The starting design was a nanobody (VHH) modelled against a nucleotidyltransferase from Cyanophyceae, with its CDR2 loop at the centre of the interface.

Target sequence: METSIILQESLNKNNIVNFLYQHAQELKDLGVKSLAIFGSVARNEATQDSDVDCLVELEENVGFFEFFQIKNYLEEILDRPVDLGTKDALKEHLRQSVFEDLIHVF

Starting nanobody: QVQLVESGGGLVQAGGSLRLSCAASGFTLGPHVMAWFRRAPGKEREFVAAIPPFSDSTYYTDSVKGRFTISRDHAKNTVSLQMNSLRPEDTAVYYCARSRRRYLGVDPDEYDYWGQGTRVTVSA

The predicted pose of the binder on its target:
């Protein structure tokens, strides 16, 4: 009963944004210039089992290895999967949908 | 090492208010179900309130609904219990707890970490 109640509970976008903001300096130290969320969390449609969709701008010196360090850090502090993308890698059609949902953390 | 430390307890007259705080160290509160329990003298631990991960939803035992508010502060890594309109039957040691595997319910055996407790005494 209680377990089924928690499975139905939605993630709150403002709660997640506030939480991620408290980790902003650590993310900047890893090479993140800006962070936003989108997708089901940004629409307040995410469940406790949902991935968190994140969009970042990275410093010029951030390579492939550092990108995965950022993804791993986010997954660790959120205790759930993170779909991490960059603005440069988005396809045009997905860009319009993502930008409509986008909630900036920093 | 995971640790929960409660504070804010004390002596208060009936009708008064107290705010309890629970500071977490060794983990971040955000992704966990956090709860308050209480134990009155000679009784078992009783569920009071809970807050799910990354949510503004809150859950309360019937006797405290409308009087108590659980909240979470991500910046301080704390969970709090605002207790208003206190009654003598609210007298107890109050415990902060972290749920095992996102359990949201009244069974204390499903909570794997507990604070030491903070005493609240409500005088008539």
């Amino acid at each position: 009963m209680e377990t089924s109640i928690i499975l139905q509970e939605s993630l709150n976008k403002n709660n997640i944004v506030n939480f991620l903001y408290q980790h902003a300096q650590e993310l900047k130290d890893l090479g993140v210039k800006s962070l936003a969320i989108f997708g089901s969390v940004a629409r307040n449609e995410a469940t406790q089992d949902s991935d968190v969709d994140c969009l970042v701008e990275l410093e010029e010196n951030v390579g492939f290895f550092e990108f995965f360090q950022i993804k791993n850090y986010l997954e660790e502090i959120l205790d759930r999967p993170v779909d991490l993308g960059t603005k440069d890698a988005l396809k045009e059609h997905l860009r319009q949908s993502v930008f409509e949902d986008l909630i900036h953390v920093f | 090492q995971v640790q929960l430390v409660e504070s804010g307890g004390g002596l208060v007259q009936a009708g008064g208010s107290l705010r309890l705080s629970c500071a977490a160290s060794g983990f971040t509160l955000g992704p966990h179900v956090m709860a308050w329990f209480r134990r009155a003298p000679g009784k078992e631990r009783e569920f009071v309130a809970a807050i799910p991960p990354f949510s503004d939803s809150t859950y309360y035992t019937d006797s405290v609904k409308g009087r108590f508010t659980i909240s979470r502060d991500h910046a301080k890594n704390t969970v709090s219990l605002q207790m208003n309109s206190l009654r003598p039957e609210d007298t107890a040691v109050y415990y902060c707890a972290r749920s095992r595997r996102r359990y949201l319910g009244v069974d204390p055996d499903e909570y794997d970490y507990w604070g030491q407790g903070t005493r609240v005494t409500v005088s008539a």

Numbering runs sequentially along each chain, without an antibody scheme. All structures and outcomes here were computed, not measured.

In CDR2, F54 nestled among target L11, I16, F19, L78 and R80, while binder S55, S57 and Y59 hydrogen-bonded to target E9. CDR1 rested on target F19 and D79, CDR3 reached that same aspartate through R102, and framework residues H74 and A75 lay against a target helix.

## Candidate 1: P52S

P52S was predicted to diminish binding sharply. Binder P52 had rested against target E9, and with serine the nanobody could not be placed reliably. Proline restricts the backbone, so it may have been holding CDR2 in shape.

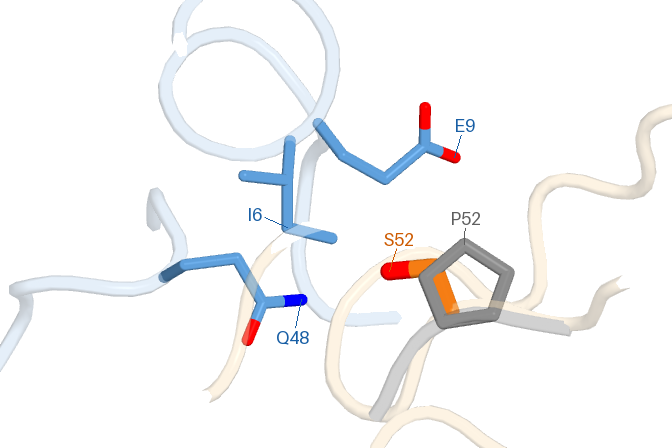
P52S overlaid on the earlier pose near target I6, E9 and Q48, with the old side chain gray, the new one orange and target residues blue. Each close-up shows one of several predicted models, with close polar atoms joined by dashes; a bond that most other predictions lack is treated as absent in the text.

## Candidate 2: V33F, G105R

With V33F and G105R, the modelled interaction got much weaker. Binder V33 had only grazed target I6, and binder G105 had no lasting contact. No dependable pose emerged; the added bulk may have disturbed the loops.

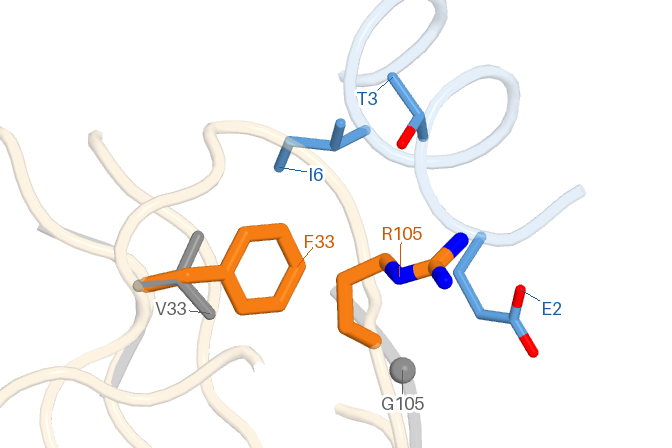
G105R and V33F on the earlier pose, near target E2, T3 and I6.

## Candidate 3: Y103R, L104P

Y103R and L104P together were predicted to impair binding. Both original CDR3 residues had brushed the target's N-terminal stretch, and the new placement was uncertain. Either the added charge or proline's backbone constraint could have been responsible.

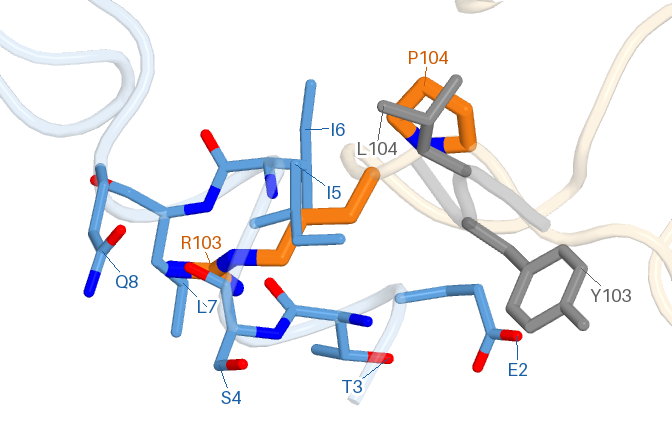
Y103R and L104P on the earlier pose, beside target E2 through Q8.

## Candidate 4: L104D, G105S

The pair L104D and G105S was predicted to be very harmful. Binder L104 had lightly touched target E2, I5 and I6, an acidic and greasy patch that probably suits aspartate poorly. There was no trustworthy pose to confirm this.

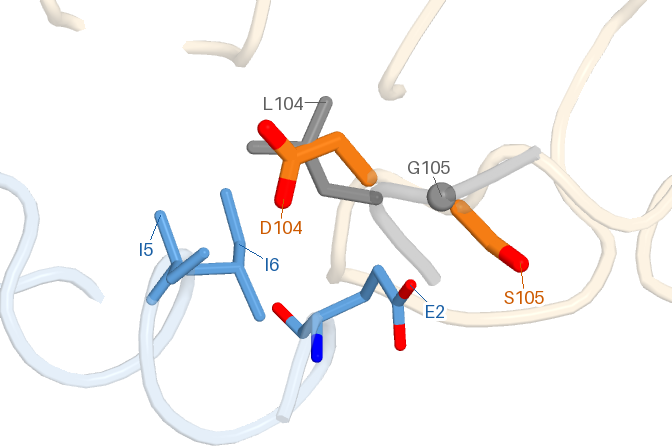
L104D and G105S on the earlier pose, near target E2, I5 and I6.

## Candidate 5: T28V, G30P, V33E

Combining T28V, G30P and V33E greatly weakened the modelled interaction. Binder T28 had leaned on target F19, with binder G30 just reaching it. Polarity, flexibility and charge changed together in CDR1, and the unresolved pose singled out no culprit.

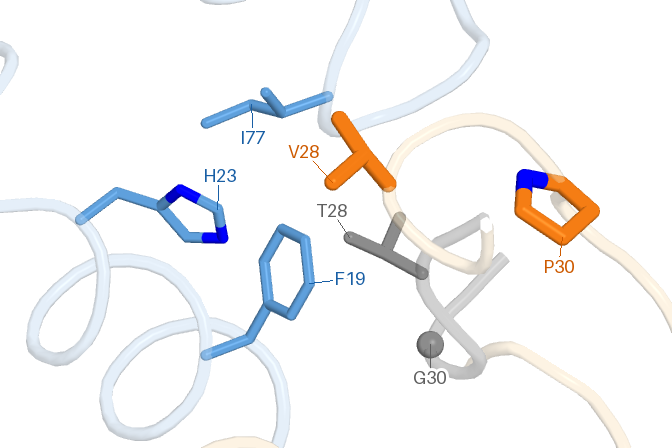
T28V and G30P on the earlier pose, near target F19, H23 and I77.

## Candidate 6: T28Y, F54Y, G105H

T28Y, F54Y and G105H were predicted to impair binding severely, and left the placement in doubt. Binder F54 had occupied a largely hydrophobic pocket, where tyrosine's hydroxyl might be buried without a partner. The other substitutions may also have contributed.

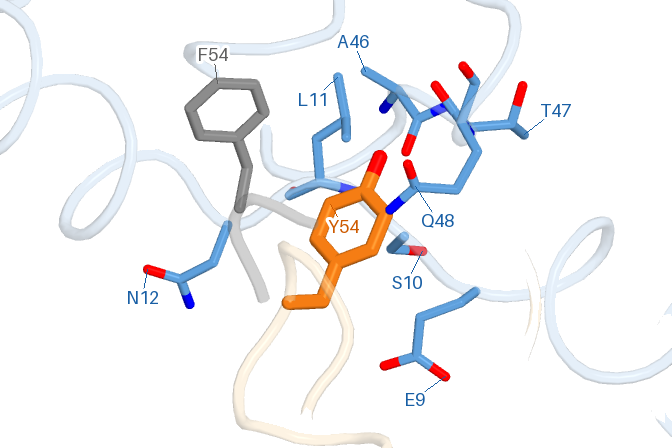
F54Y on the earlier pose, near target L11, N12 and Q48.

## Candidate 7: P31M

On its own, P31M made the modelled interaction far weaker. Binder P31 had sat against target D79, whereas methionine gave no convincing pose. A long, flexible side chain probably could not replace a compact ring that also shapes the loop.

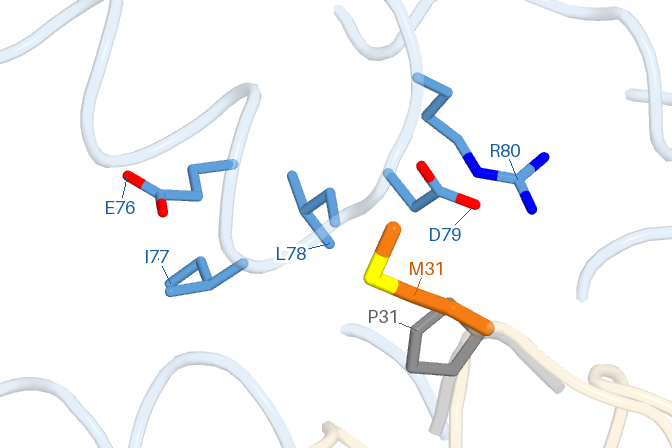
P31M on the earlier pose, near target L78, D79 and R80.

## Candidate 8: P31N, S55N

P31N with S55N was predicted to be highly harmful. The pair removed the same proline and altered a serine that had hydrogen-bonded to target E9, leaving no reliable placement. Given candidate 7, losing the proline may have been enough.

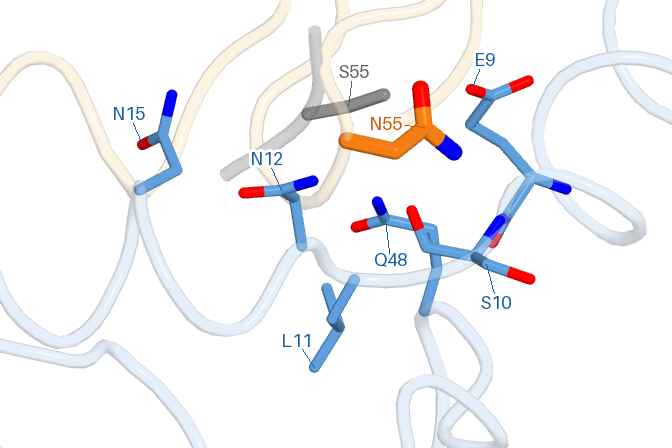
S55N on the earlier pose, near target E9, N12 and N15.

## Candidate 9: P52A, D56E, Y59F

Predicted binding diminished steeply with P52A, D56E and Y59F. Binder D56 had hydrogen-bonded to target N12 and N15, and binder Y59 to target E9. The pose was unsettled, and the longer acid, missing hydroxyl and lost proline were all plausible causes.

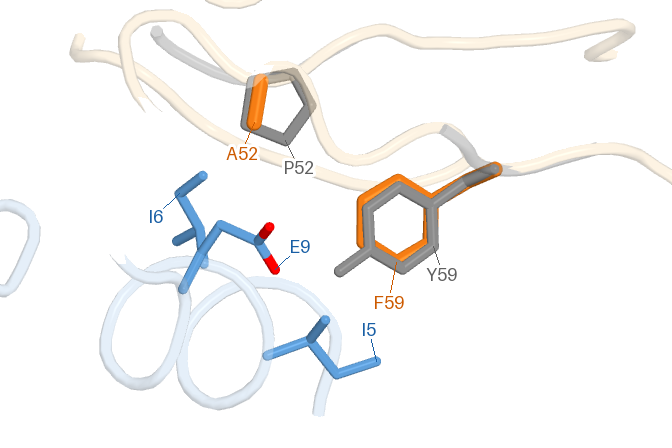
Y59F and P52A on the earlier pose, near target I5, I6 and E9.

## Candidate 10: T28N, G105S

T28N and G105S were predicted to boost binding. Binder N28 still lay against target F19, binder S105 just reached target I5, and binder S55 lost its hydrogen bond to target E9. These contacts did not clearly explain the gain. Both substitutions were carried forward in the best design so far.

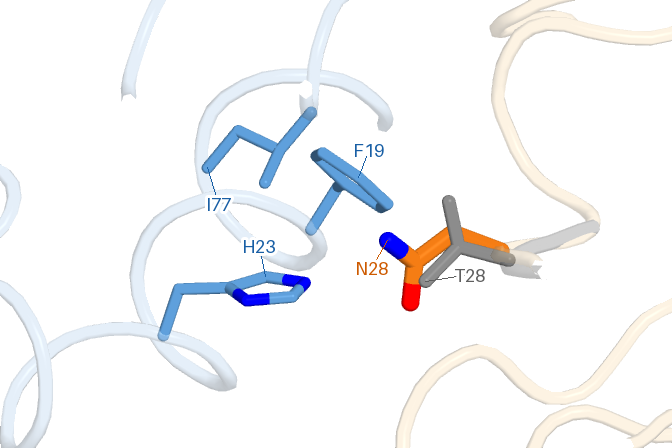
T28N beside target F19, H23 and I77.

## Candidate 11: F54L

The modelled interaction became much weaker with F54L. Besides filling its pocket, binder F54 had made a backbone hydrogen bond with target N12. Leucine yielded no credible pose despite being hydrophobic, suggesting that the ring's size and flat shape mattered.

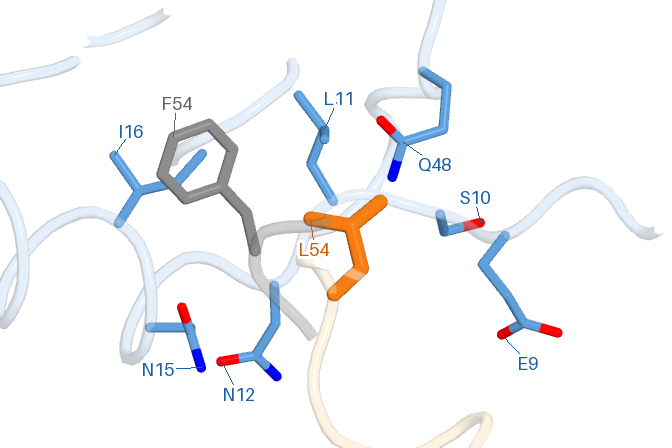
F54L on the earlier pose, near target L11, N12 and I16.

## Candidate 12: L104W, D109G

L104W plus D109G was predicted to be harmful. In the best design so far, binder L104 touched target L7 and shared a backbone hydrogen bond with target I6. Tryptophan lay against target I5 instead, and binder H74 lost its hold on target N15 and N18, although CDR2 gained hydrogen bonds. Binder position 109 had no stable contact either way.

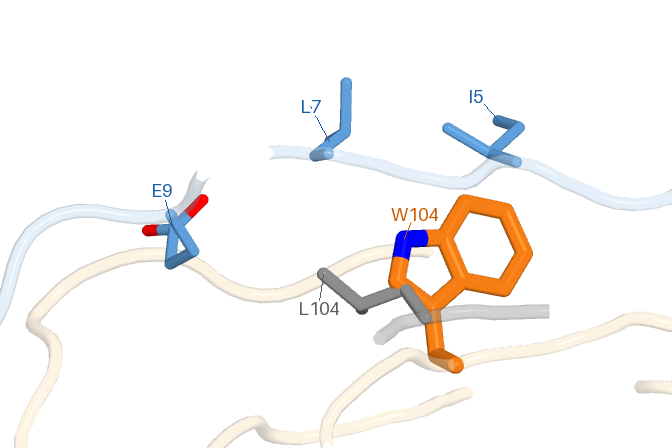
L104W beside target I5, L7 and E9.

## Candidate 13: G30R, P53L, S57G

Together, G30R, P53L and S57G were predicted to diminish binding greatly. Binder P53 had contacted target Q48, and binder S57 had hydrogen-bonded to target E9. With the new pose uncertain, crowding and the lost serine hydroxyl remained only possible explanations.

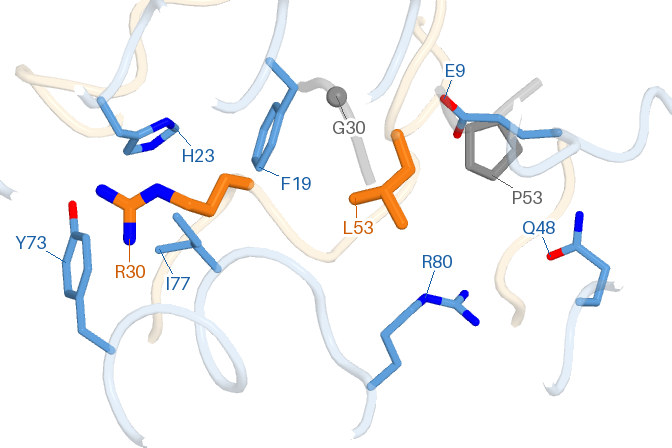
P53L and G30R with target E9, F19, Q48 and R80.

## Candidate 14: L104W

Tried alone, L104W weakened the modelled interaction. Tryptophan settled on target S4 and I6 without leucine's backbone hydrogen bond, and binder H74 again let go of target N15 and N18. New contacts from binder P31 and S55 apparently did not compensate. The large ring may have shifted the whole nanobody.

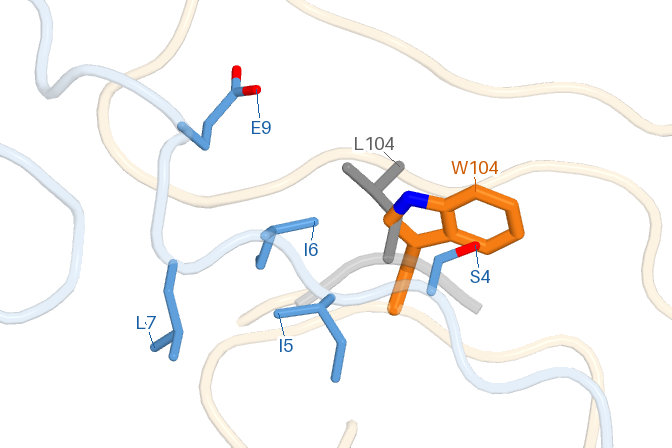
L104W beside target S4, I5, I6 and L7.

## Candidate 15: N28R, P31V, R102L

N28R, P31V and R102L were predicted to be strongly harmful. Binder P31 had fitted against target F19, L78 and D79, and binder R102 had formed a salt bridge with that aspartate, which leucine cannot do. No firm pose resulted, and the individual effects could not be separated.

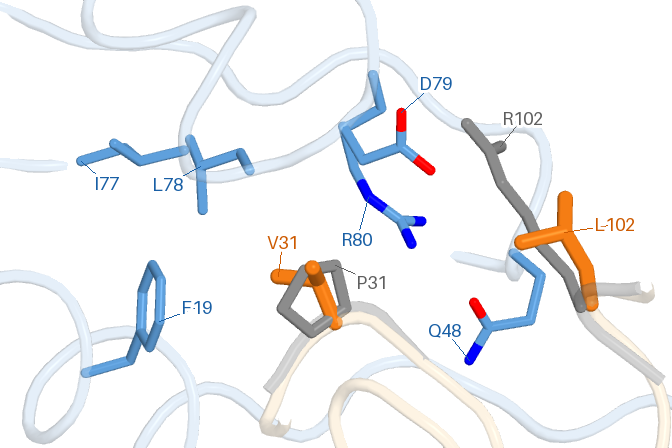
R102L and P31V on the earlier pose, near target Q48, D79 and R80.

## Candidate 16: P53G

With P53G, the modelled interaction got stronger. Glycine gave up proline's packing against target Q48 but kept the backbone hydrogen bond to it. Binder P31 gained a backbone hydrogen bond to target R80, while binder R102 and L104 gained packing against target Q48 and I5, respectively. Removing the ring may have let neighbouring loops settle closer. P53G joined the best design so far.

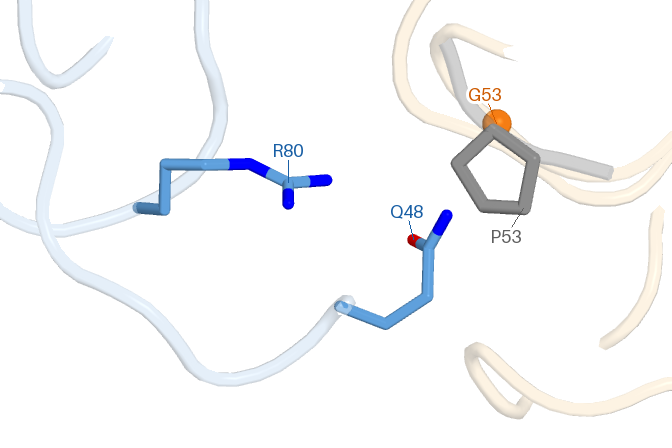
P53G beside target Q48 and R80.

## Candidate 17: N28F, L104W, D107E

N28F, L104W and D107E were predicted to improve binding, and all were kept. Where binder N28 had met only target F19, phenylalanine also reached target H23 and I77, a surface well suited to an aromatic ring. Binder W104 lost leucine's contact with target I5, and binder E107 skimmed target E2 instead of S4. N28F seemed the likeliest contributor, but it was never tested alone.

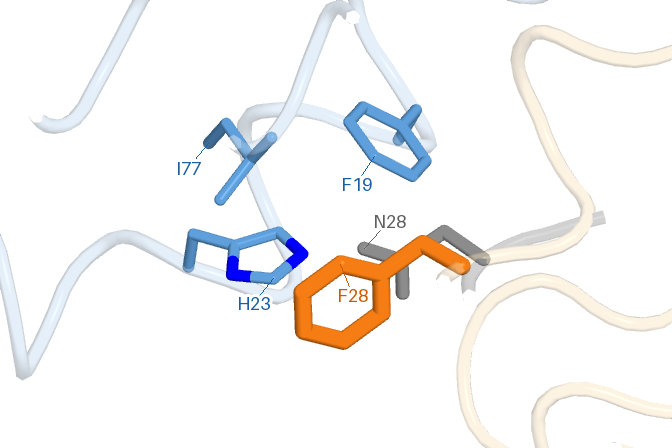
N28F beside target F19, H23 and I77.

## What the target wants

Candidate 17 was the best design overall, differing from the start by T28F, P53G, L104W, G105S and D107E. Its predicted binding was far stronger than the starting design's, with moderate confidence in the modelled interface.

Final nanobody: QVQLVESGGGLVQAGGSLRLSCAASGFFLGPHVMAWFRRAPGKEREFVAAIPGFSDSTYYTDSVKGRFTISRDHAKNTVSLQMNSLRPEDTAVYYCARSRRRYWSVEPDEYDYWGQGTRVTVSA

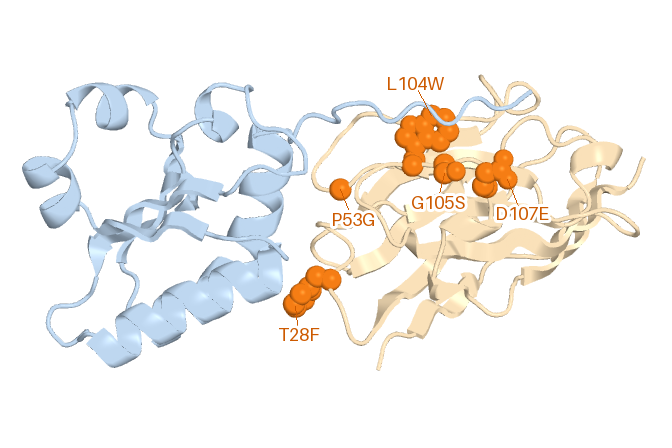
The final complex, with the target pale blue, the binder pale orange and side chains that differ from the start as orange spheres.

The predictions favor a binder anchored by F54 in the pocket of target L11, I16, F19, L78 and R80, probably helped by a second ring, binder F28, against target F19, H23 and I77. They favor prolines at binder positions 31 and 52, but glycine at 53. Around this core, the best model retained polar partners: binder Y59 for target E9, binder D56 and H74 for target N15, and binder R102 for the backbone of target D79.

The clearest things to avoid in the binder are shrinking F54 to leucine and replacing P31 or P52. Bulk or charge at binder position 33, and aspartate or proline at 104, also fared poorly, though only in combinations. Binder W104 deserves caution despite appearing in the final design, because alone it was predicted to impair binding.